The target is an NAD(P)-dependent dehydrogenase of the short-subunit alcohol dehydrogenase family, from Actinomycetes.

Target sequence: MADLTGKSIIVTGAGQGIGLALARNFARNGASVTIAEYNPETAASAEAELVAEGLSVTAVAGDVRSRDDIARTVERALEKFGRIDGLVNNAQISFNGIPLIDHTDDQLQQSVESGAFGSIRFMQAVFPHMKEQGGGSIVNVTSSTALQGFEGGLGYVASKGAIMAATRTAAREWGRHGIRVNAYAPSAMTPASKAFSEAQPEQFAALLSAIPFGRLGDPDADVAPAVSFLLSDDSAFVTGQMFAIDGGQYISPM

Starting nanobody, numbered sequentially along the chain: QVQLVESGGGMVQPGGSLRLSCAASGFTISNSIMSWVRRAPGKGPEWVSDILGRDDKTYYADSVKGRFTISRDNAKNTLYLQMNSLKPEDTALYYCARTELSGSELYDHWGQGTQVTVSS

Here is the predicted structure of the unmutated complex.
Amino acid sequence: MADLTGKSIIVTGAGQGIGLALARNFARNGASVTIAEYNPETAASAEAELVAEGLSVTAVAGDVRSRDDIARTVERALEKFGRIDGLVNNAQISFNGIPLIDHTDDQLQQSVESGAFGSIRFMQAVFPHMKEQGGGSIVNVTSSTALQGFEGGLGYVASKGAIMAATRTAAREWGRHGIRVNAYAPSAMTPASKAFSEAQPEQFAALLSAIPFGRLGDPDADVAPAVSFLLSDDSAFVTGQMFAIDGGQYISPM
Amino acid sequence: QVQLVESGGGMVQPGGSLRLSCAASGFTISNSIMSWVRRAPGKGPEWVSDILGRDDKTYYADSVKGRFTISRDNAKNTLYLQMNSLKPEDTALYYCARTELSGSELYDHWGQGTQVTVSS
Repeated sequence: MADLTGKSIIVTGAGQGIGLALARNFARNGASVTIAEYNPETAASAEAELVAEGLSVTAVAGDVRSRDDIARTVERALEKFGRIDGLVNNAQISFNGIPLIDHTDDQLQQSVESGAFGSIRFMQAVFPHMKEQGGGSIVNVTSSTALQGFEGGLGYVASKGAIMAATRTAAREWGRHGIRVNAYAPSAMTPASKAFSEAQPEQFAALLSAIPFGRLGDPDADVAPAVSFLLSDDSAFVTGQMFAIDGGQYISPM
Repeated sequence: QVQLVESGGGMVQPGGSLRLSCAASGFTISNSIMSWVRRAPGKGPEWVSDILGRDDKTYYADSVKGRFTISRDNAKNTLYLQMNSLKPEDTALYYCARTELSGSELYDHWGQGTQVTVSS
């Protein structure tokens, strides 16, 4: 179990799903967590749930496409917790089922702006603070679909590919400041994957048959502990890497 | 408990109009991507239109652009699809669907669908 005592961590897109599981795990392991969430109702609900458990959490409603909203989130984390030790870039706007020939420039723009640009802008916003503190850990969220393609998901896939490129670049430039930058690709049971399993059970069965462990991961039990390791001091020599936390769904050749 | 309930389908002649409604409960529709998806007989799901969160940006498949208009009424928490100049190829079961803005590439909720039949 990772020790995050005394760390201040920002998690974007953390009002529900995997992001909320991450925030819960980090706070239970001793971190103070700032949740950034587009949906203000979801943000408030996530904060209330975790604070009721006695955890050190604050939530900020904001849009990662907005530099002003990013700045407000960073300011809130500094105001409440006095430092920024970690960042998880989880937020992503996605458009589903859009054949490539029908994918509009603006749909692509919104996907890339929320995922890739949002991640880059958030990294830029936390960098001065991590540099001054002598270190930090950033975990970006990518997808194995960036390597394999995904029918109907051009914008999502393009965004996740750009996130992988940004991860590697940031790792090379910021290692001299003690800042680590990694990415992970999850395969997890979320409200969306549950809805997919109910709506398209044959396609869901095909998805599971491609996973060596034969199941999607549980966000709390299978995904969050691995990401917590990447934020902890136990991974102090790990940077620039992609981790498939996916039950073997994607096995990288190198 | 998230619910999406479509209505407003029916039979109409080519060139006619229909307005579909999707009543949402358990969440605020302006905080999600809301979509119309249709399934013609013997076909898989076909994306029709999206409306993006609080941005009010709208997107249409080429086959419906200029004829269909997606909109919402935030006070009624209701999504609409105004369908004009209907063609026989628009005959399908029309679903309202939701995508969360927190990283999912999949629809996380669907309605039951409402049938639109365009025939002379």

All structures and outcomes here are computed predictions about the binding interface, not measurements.

For the first mutant, p.Tyr59Lys + p.Tyr107Ser, predicted affinity falls sharply relative to the starting design, our baseline. Binder Tyr59, in CDR2, lies against target Phe95, Asp106 and Gln107 and hydrogen-bonds to that aspartate, while binder Tyr107, in CDR3, rests on target Asn96. Losing two aromatic rings probably costs packing, but we cannot tell which loss matters more.

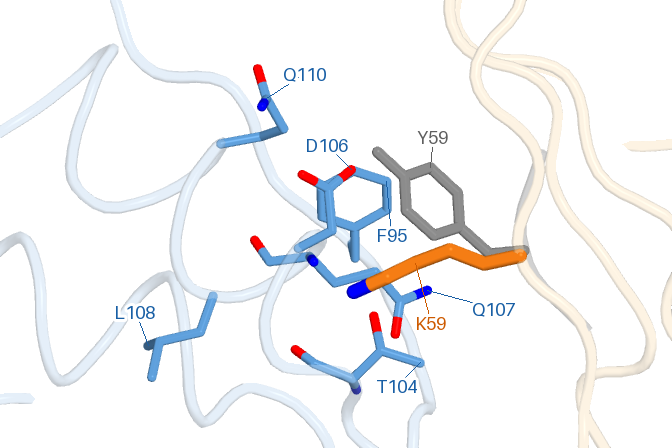
The p.Tyr59Lys replacement laid onto the baseline pose, with the old side chain gray, the new one orange, and target residues including Phe95, Asp106 and Gln107 blue. The close-ups each come from a single predicted structure, whose polar contacts are dashed; some don't hold up in repeat predictions, and the text doesn't count them.

If the binder is given p.Asp55Ser, it will likely bind the target far worse. Asp55 of CDR2 forms a salt bridge with target Arg65. The mutant cannot be placed reliably on the target, so we infer the reason: a short, neutral serine cannot supply the charge that arginine pairs with.

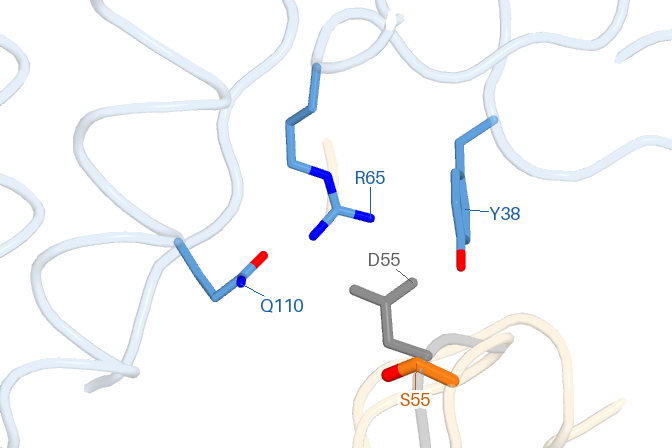
The p.Asp55Ser replacement beside target Tyr38, Arg65 and Gln110.

The pair p.Arg54Lys + p.Tyr59Trp is expected to weaken binding. Arg54 of CDR2 packs against target Tyr38 and makes two hydrogen bonds with it, one using its own backbone and one reaching the tyrosine's backbone. Lysine keeps the charge but lacks the flat guanidinium group, and tryptophan lacks the hydroxyl that binder Tyr59 can offer target Asp106. Either could be responsible, and the new contacts are uncertain.

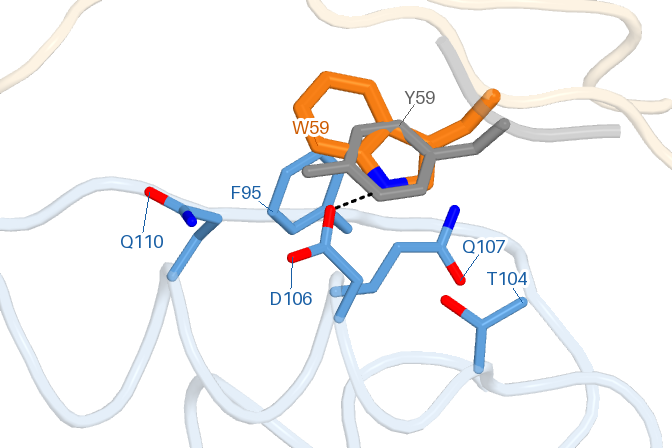
The p.Tyr59Trp replacement near target Phe95, Asp106 and Gln107.

In predicted binding, the p.Arg54Val mutant is impaired. No dependable structure emerges, but valine's side chain is short and cannot donate a hydrogen bond, so it probably gives up part of the hold on target Tyr38.

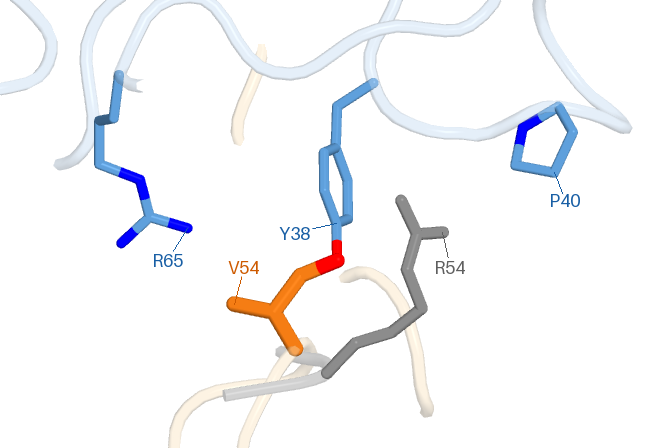
The p.Arg54Val replacement with target Tyr38, Pro40 and Arg65.

According to the prediction, p.Leu101Tyr makes the binder about as good as before at holding the target. Leucine at this CDR3 position touches target Tyr38, and tyrosine reaches target Ile93 as well. Elsewhere, binder Glu105 gains a hydrogen bond to target Tyr156, while binder Leu52 loses its contact with Ile93. The gains and the loss may cancel, and the baseline keeps leucine.

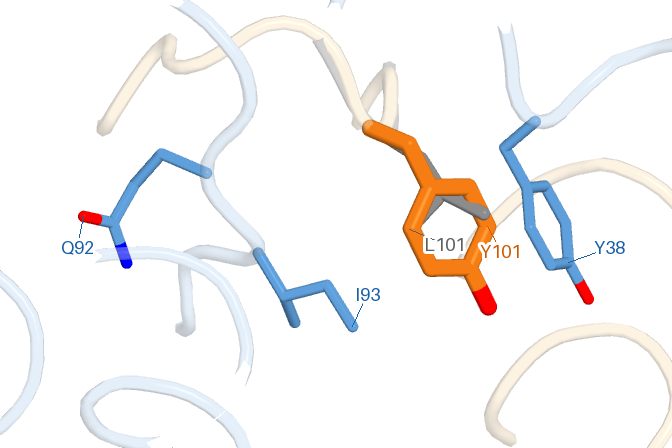
The p.Leu101Tyr replacement with target Tyr38, Gln92 and Ile93.

For p.Gly53Asn + p.Lys57His, both in CDR2, computed affinity falls far below the baseline. Binder Gly53 only grazes target Tyr38, and binder Lys57 forms a salt bridge with target Asp106. Histidine, shorter and mostly uncharged, is unlikely to keep that bridge, and asparagine may crowd the loop. This mutant does not separate the two possibilities.

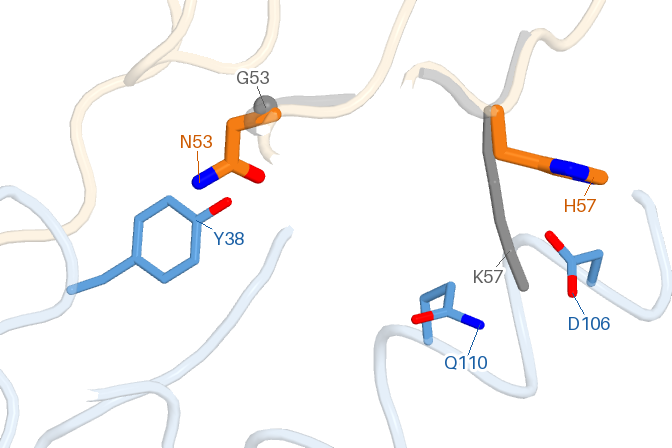
The p.Gly53Asn + p.Lys57His replacements laid onto the baseline pose, with target Tyr38, Asp106 and Gln110.

Given p.Asp108Phe, the binder will likely bind much worse. Asp108 of CDR3 sits against target Pro191 and Ala192, both in a helix. These nonpolar neighbours might seem to invite phenylalanine, but the ring may simply be too large. Without a trustworthy model of the mutant complex, that remains a guess.

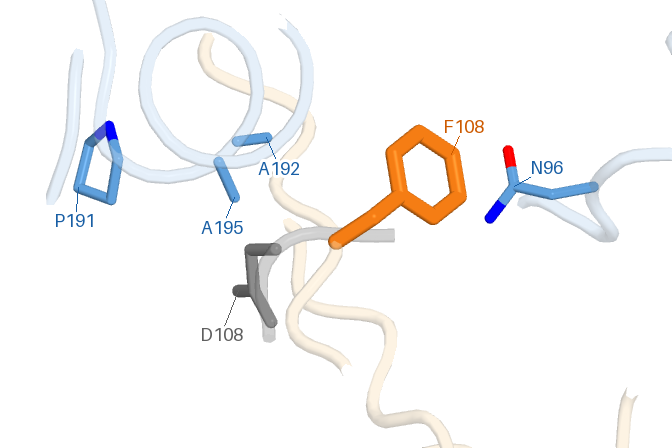
The p.Asp108Phe replacement laid onto the baseline pose, with target Asn96, Pro191, Ala192 and Ala195.

We next take p.Leu52Glu + p.Leu101Gln, which is expected to weaken binding. Leu52 of CDR2 contacts target Ile93 and Gln110, and binder Leu101 contacts target Tyr38. Both replacements put polar groups where hydrocarbon packs in the baseline. The cost of stripping water from them is a plausible explanation, though neither is tested alone.

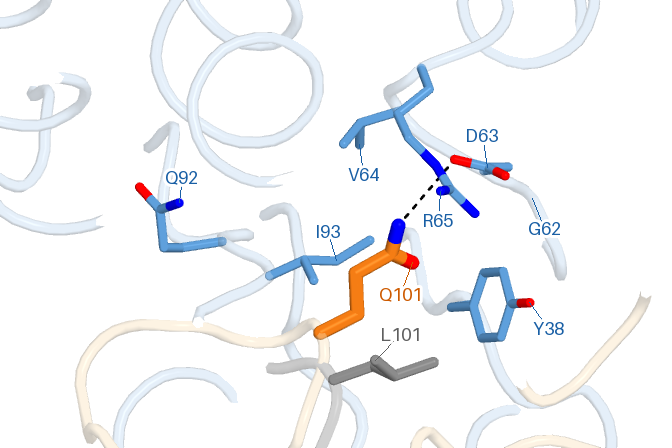
The p.Leu101Gln replacement among target residues including Tyr38, Gln92 and Ile93.

In modelled binding, the p.Tyr59Ser + p.Thr99Arg mutant is impaired. Serine is probably too small to cover target Phe95, Asp106 and Gln107 as tyrosine does. Thr99 of CDR3 hydrogen-bonds to target Asn96, and a long arginine may not fit in its place. The blame cannot be divided, and the starting design is still the baseline.

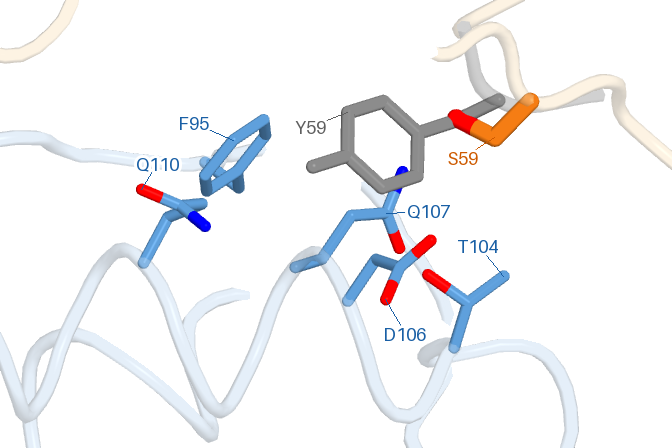
The p.Tyr59Ser replacement near target Phe95, Asp106 and Gln107.

According to the prediction, p.Asp56Gly + p.Leu101Val makes the binder far better at holding the target. At CDR2 position 56, neither aspartate nor glycine makes a lasting target contact, so any effect there is presumably indirect. Binder Val101 keeps the contact with target Tyr38 and adds target Ile93.

Contacts also shift along CDR3. Binder Ser102 gains a hydrogen bond to target Glu37 and a backbone-to-backbone bond with target Gln92. Binder Glu105 trades its packing against target Phe150 and Tyr156 for a hydrogen bond to target Thr190, and binder Ser104 loses its backbone bond to target Ser94. Tyrosine at position 101 also reaches Ile93, without benefit, so that contact alone is a poor explanation. Valine branches close to the backbone and may help reseat the loop, but neither replacement can claim sole credit. Both enter the new baseline.

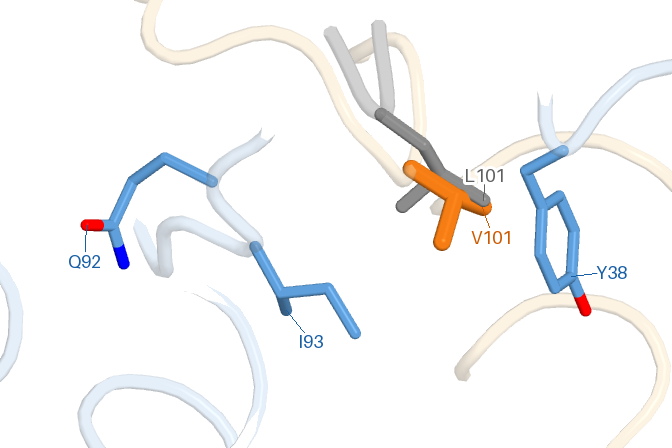
The p.Leu101Val replacement with target Tyr38, Gln92 and Ile93.

For p.Asp50Thr, predicted affinity falls steeply relative to this baseline. Asp50 of CDR2 only brushes target Phe95, Ile98 and Gln107, and the threonine mutant has no reliable placement. The contacts do not explain so large a loss.

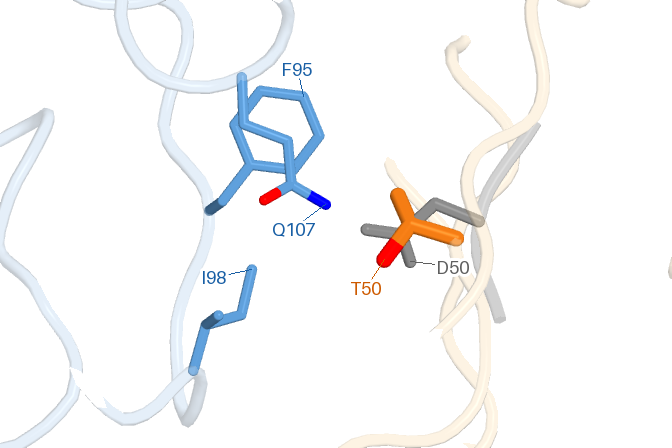
The p.Asp50Thr replacement with target Phe95, Ile98 and Gln107.

If the binder is given p.Arg54Lys alone, it will likely bind far worse. Arginine still packs against and hydrogen-bonds to target Tyr38 in the baseline, whereas lysine's contacts are unresolved. Since valine also fares poorly, the site seems to need arginine's shape and hydrogen-bond donors, beyond a positive charge.

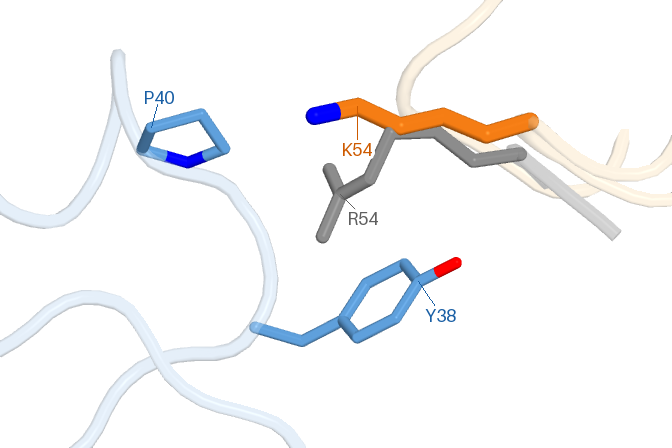
The p.Arg54Lys replacement beside target Tyr38 and Pro40.

The replacement p.Val101Ile is expected to improve binding. Isoleucine touches the same target residues, Tyr38 and Ile93, and keeps valine's β-branch while adding a carbon that may fill the space better. Binder Asn31 gains a hydrogen bond to target Asn39, and binder Ser102 now rests on target Gly13. The backbone bond with target Gln92 passes from binder Ser102 to Gly103, and binder Glu105 lets go of target Thr190. Isoleucine joins the baseline.

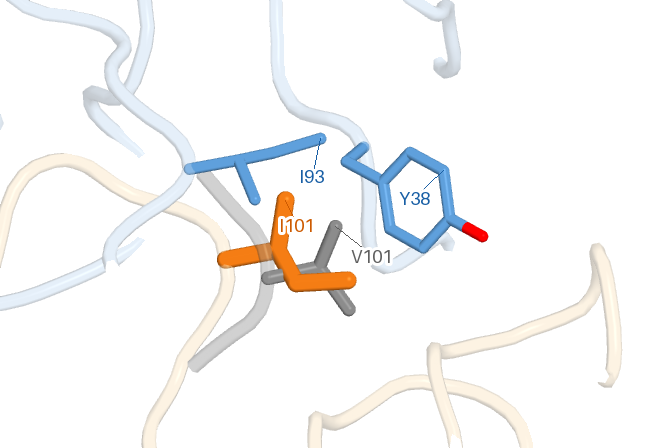
The p.Val101Ile replacement with target Tyr38 and Ile93.

In predicted binding, the p.Leu106Gly mutant is improved. Leu106 of CDR3 packs against target Ala192 and makes a backbone hydrogen bond to target Asn96, whereas glycine hardly meets either. Binder Glu105 gains a hydrogen bond to target Tyr156, but binder Gly103 loses its bond with target Gln92, and framework Trp110 parts from target Ala199. These contacts do not readily explain the gain, though glycine's flexibility may relieve strain in the loop. The replacement is kept.

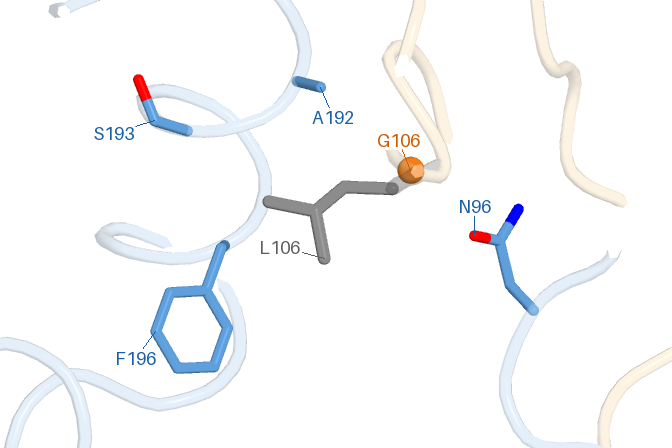
The p.Leu106Gly replacement with target Asn96, Ala192, Ser193 and Phe196.

The best design of the series is thus p.Asp56Gly + p.Leu101Ile + p.Leu106Gly. Its interface is modelled with confidence, and it is predicted to bind far better than the start.

Final sequence: QVQLVESGGGMVQPGGSLRLSCAASGFTISNSIMSWVRRAPGKGPEWVSDILGRDGKTYYADSVKGRFTISRDNAKNTLYLQMNSLKPEDTALYYCARTEISGSEGYDHWGQGTQVTVSS

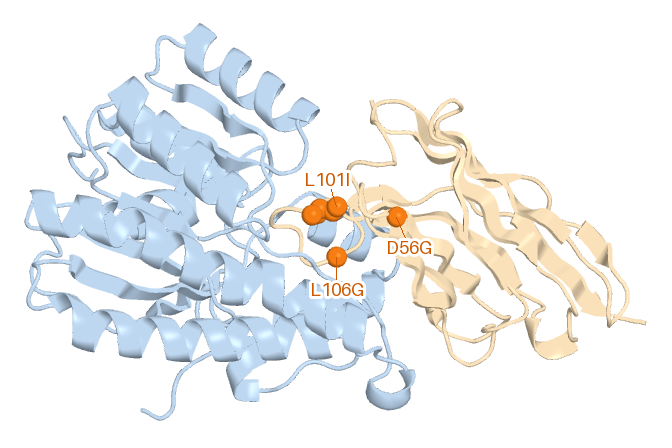
The whole final complex, with the target pale blue, the binder pale orange and the side chains that differ from the start as orange spheres.

Against this target, the predictions favor a CDR2 that keeps Arg54 on target Tyr38, Asp55 paired with target Arg65, and Asp50 despite its light contact. Double mutants give less direct support for binder Leu52 on target Ile93, binder Lys57 and Tyr59 at target Asp106, and binder Thr99 and Tyr107 at target Asn96.

In CDR3, they favor a β-branched hydrophobic residue at position 101, preferably isoleucine, against target Tyr38 and Ile93, along with glycine at binder position 106. Glycine at binder position 56 is supported only as part of a pair. The predictions argue against removing the salt-bridge charges, making the hydrophobic contacts polar, putting a bulky ring at binder position 108, or treating lysine as a stand-in for Arg54.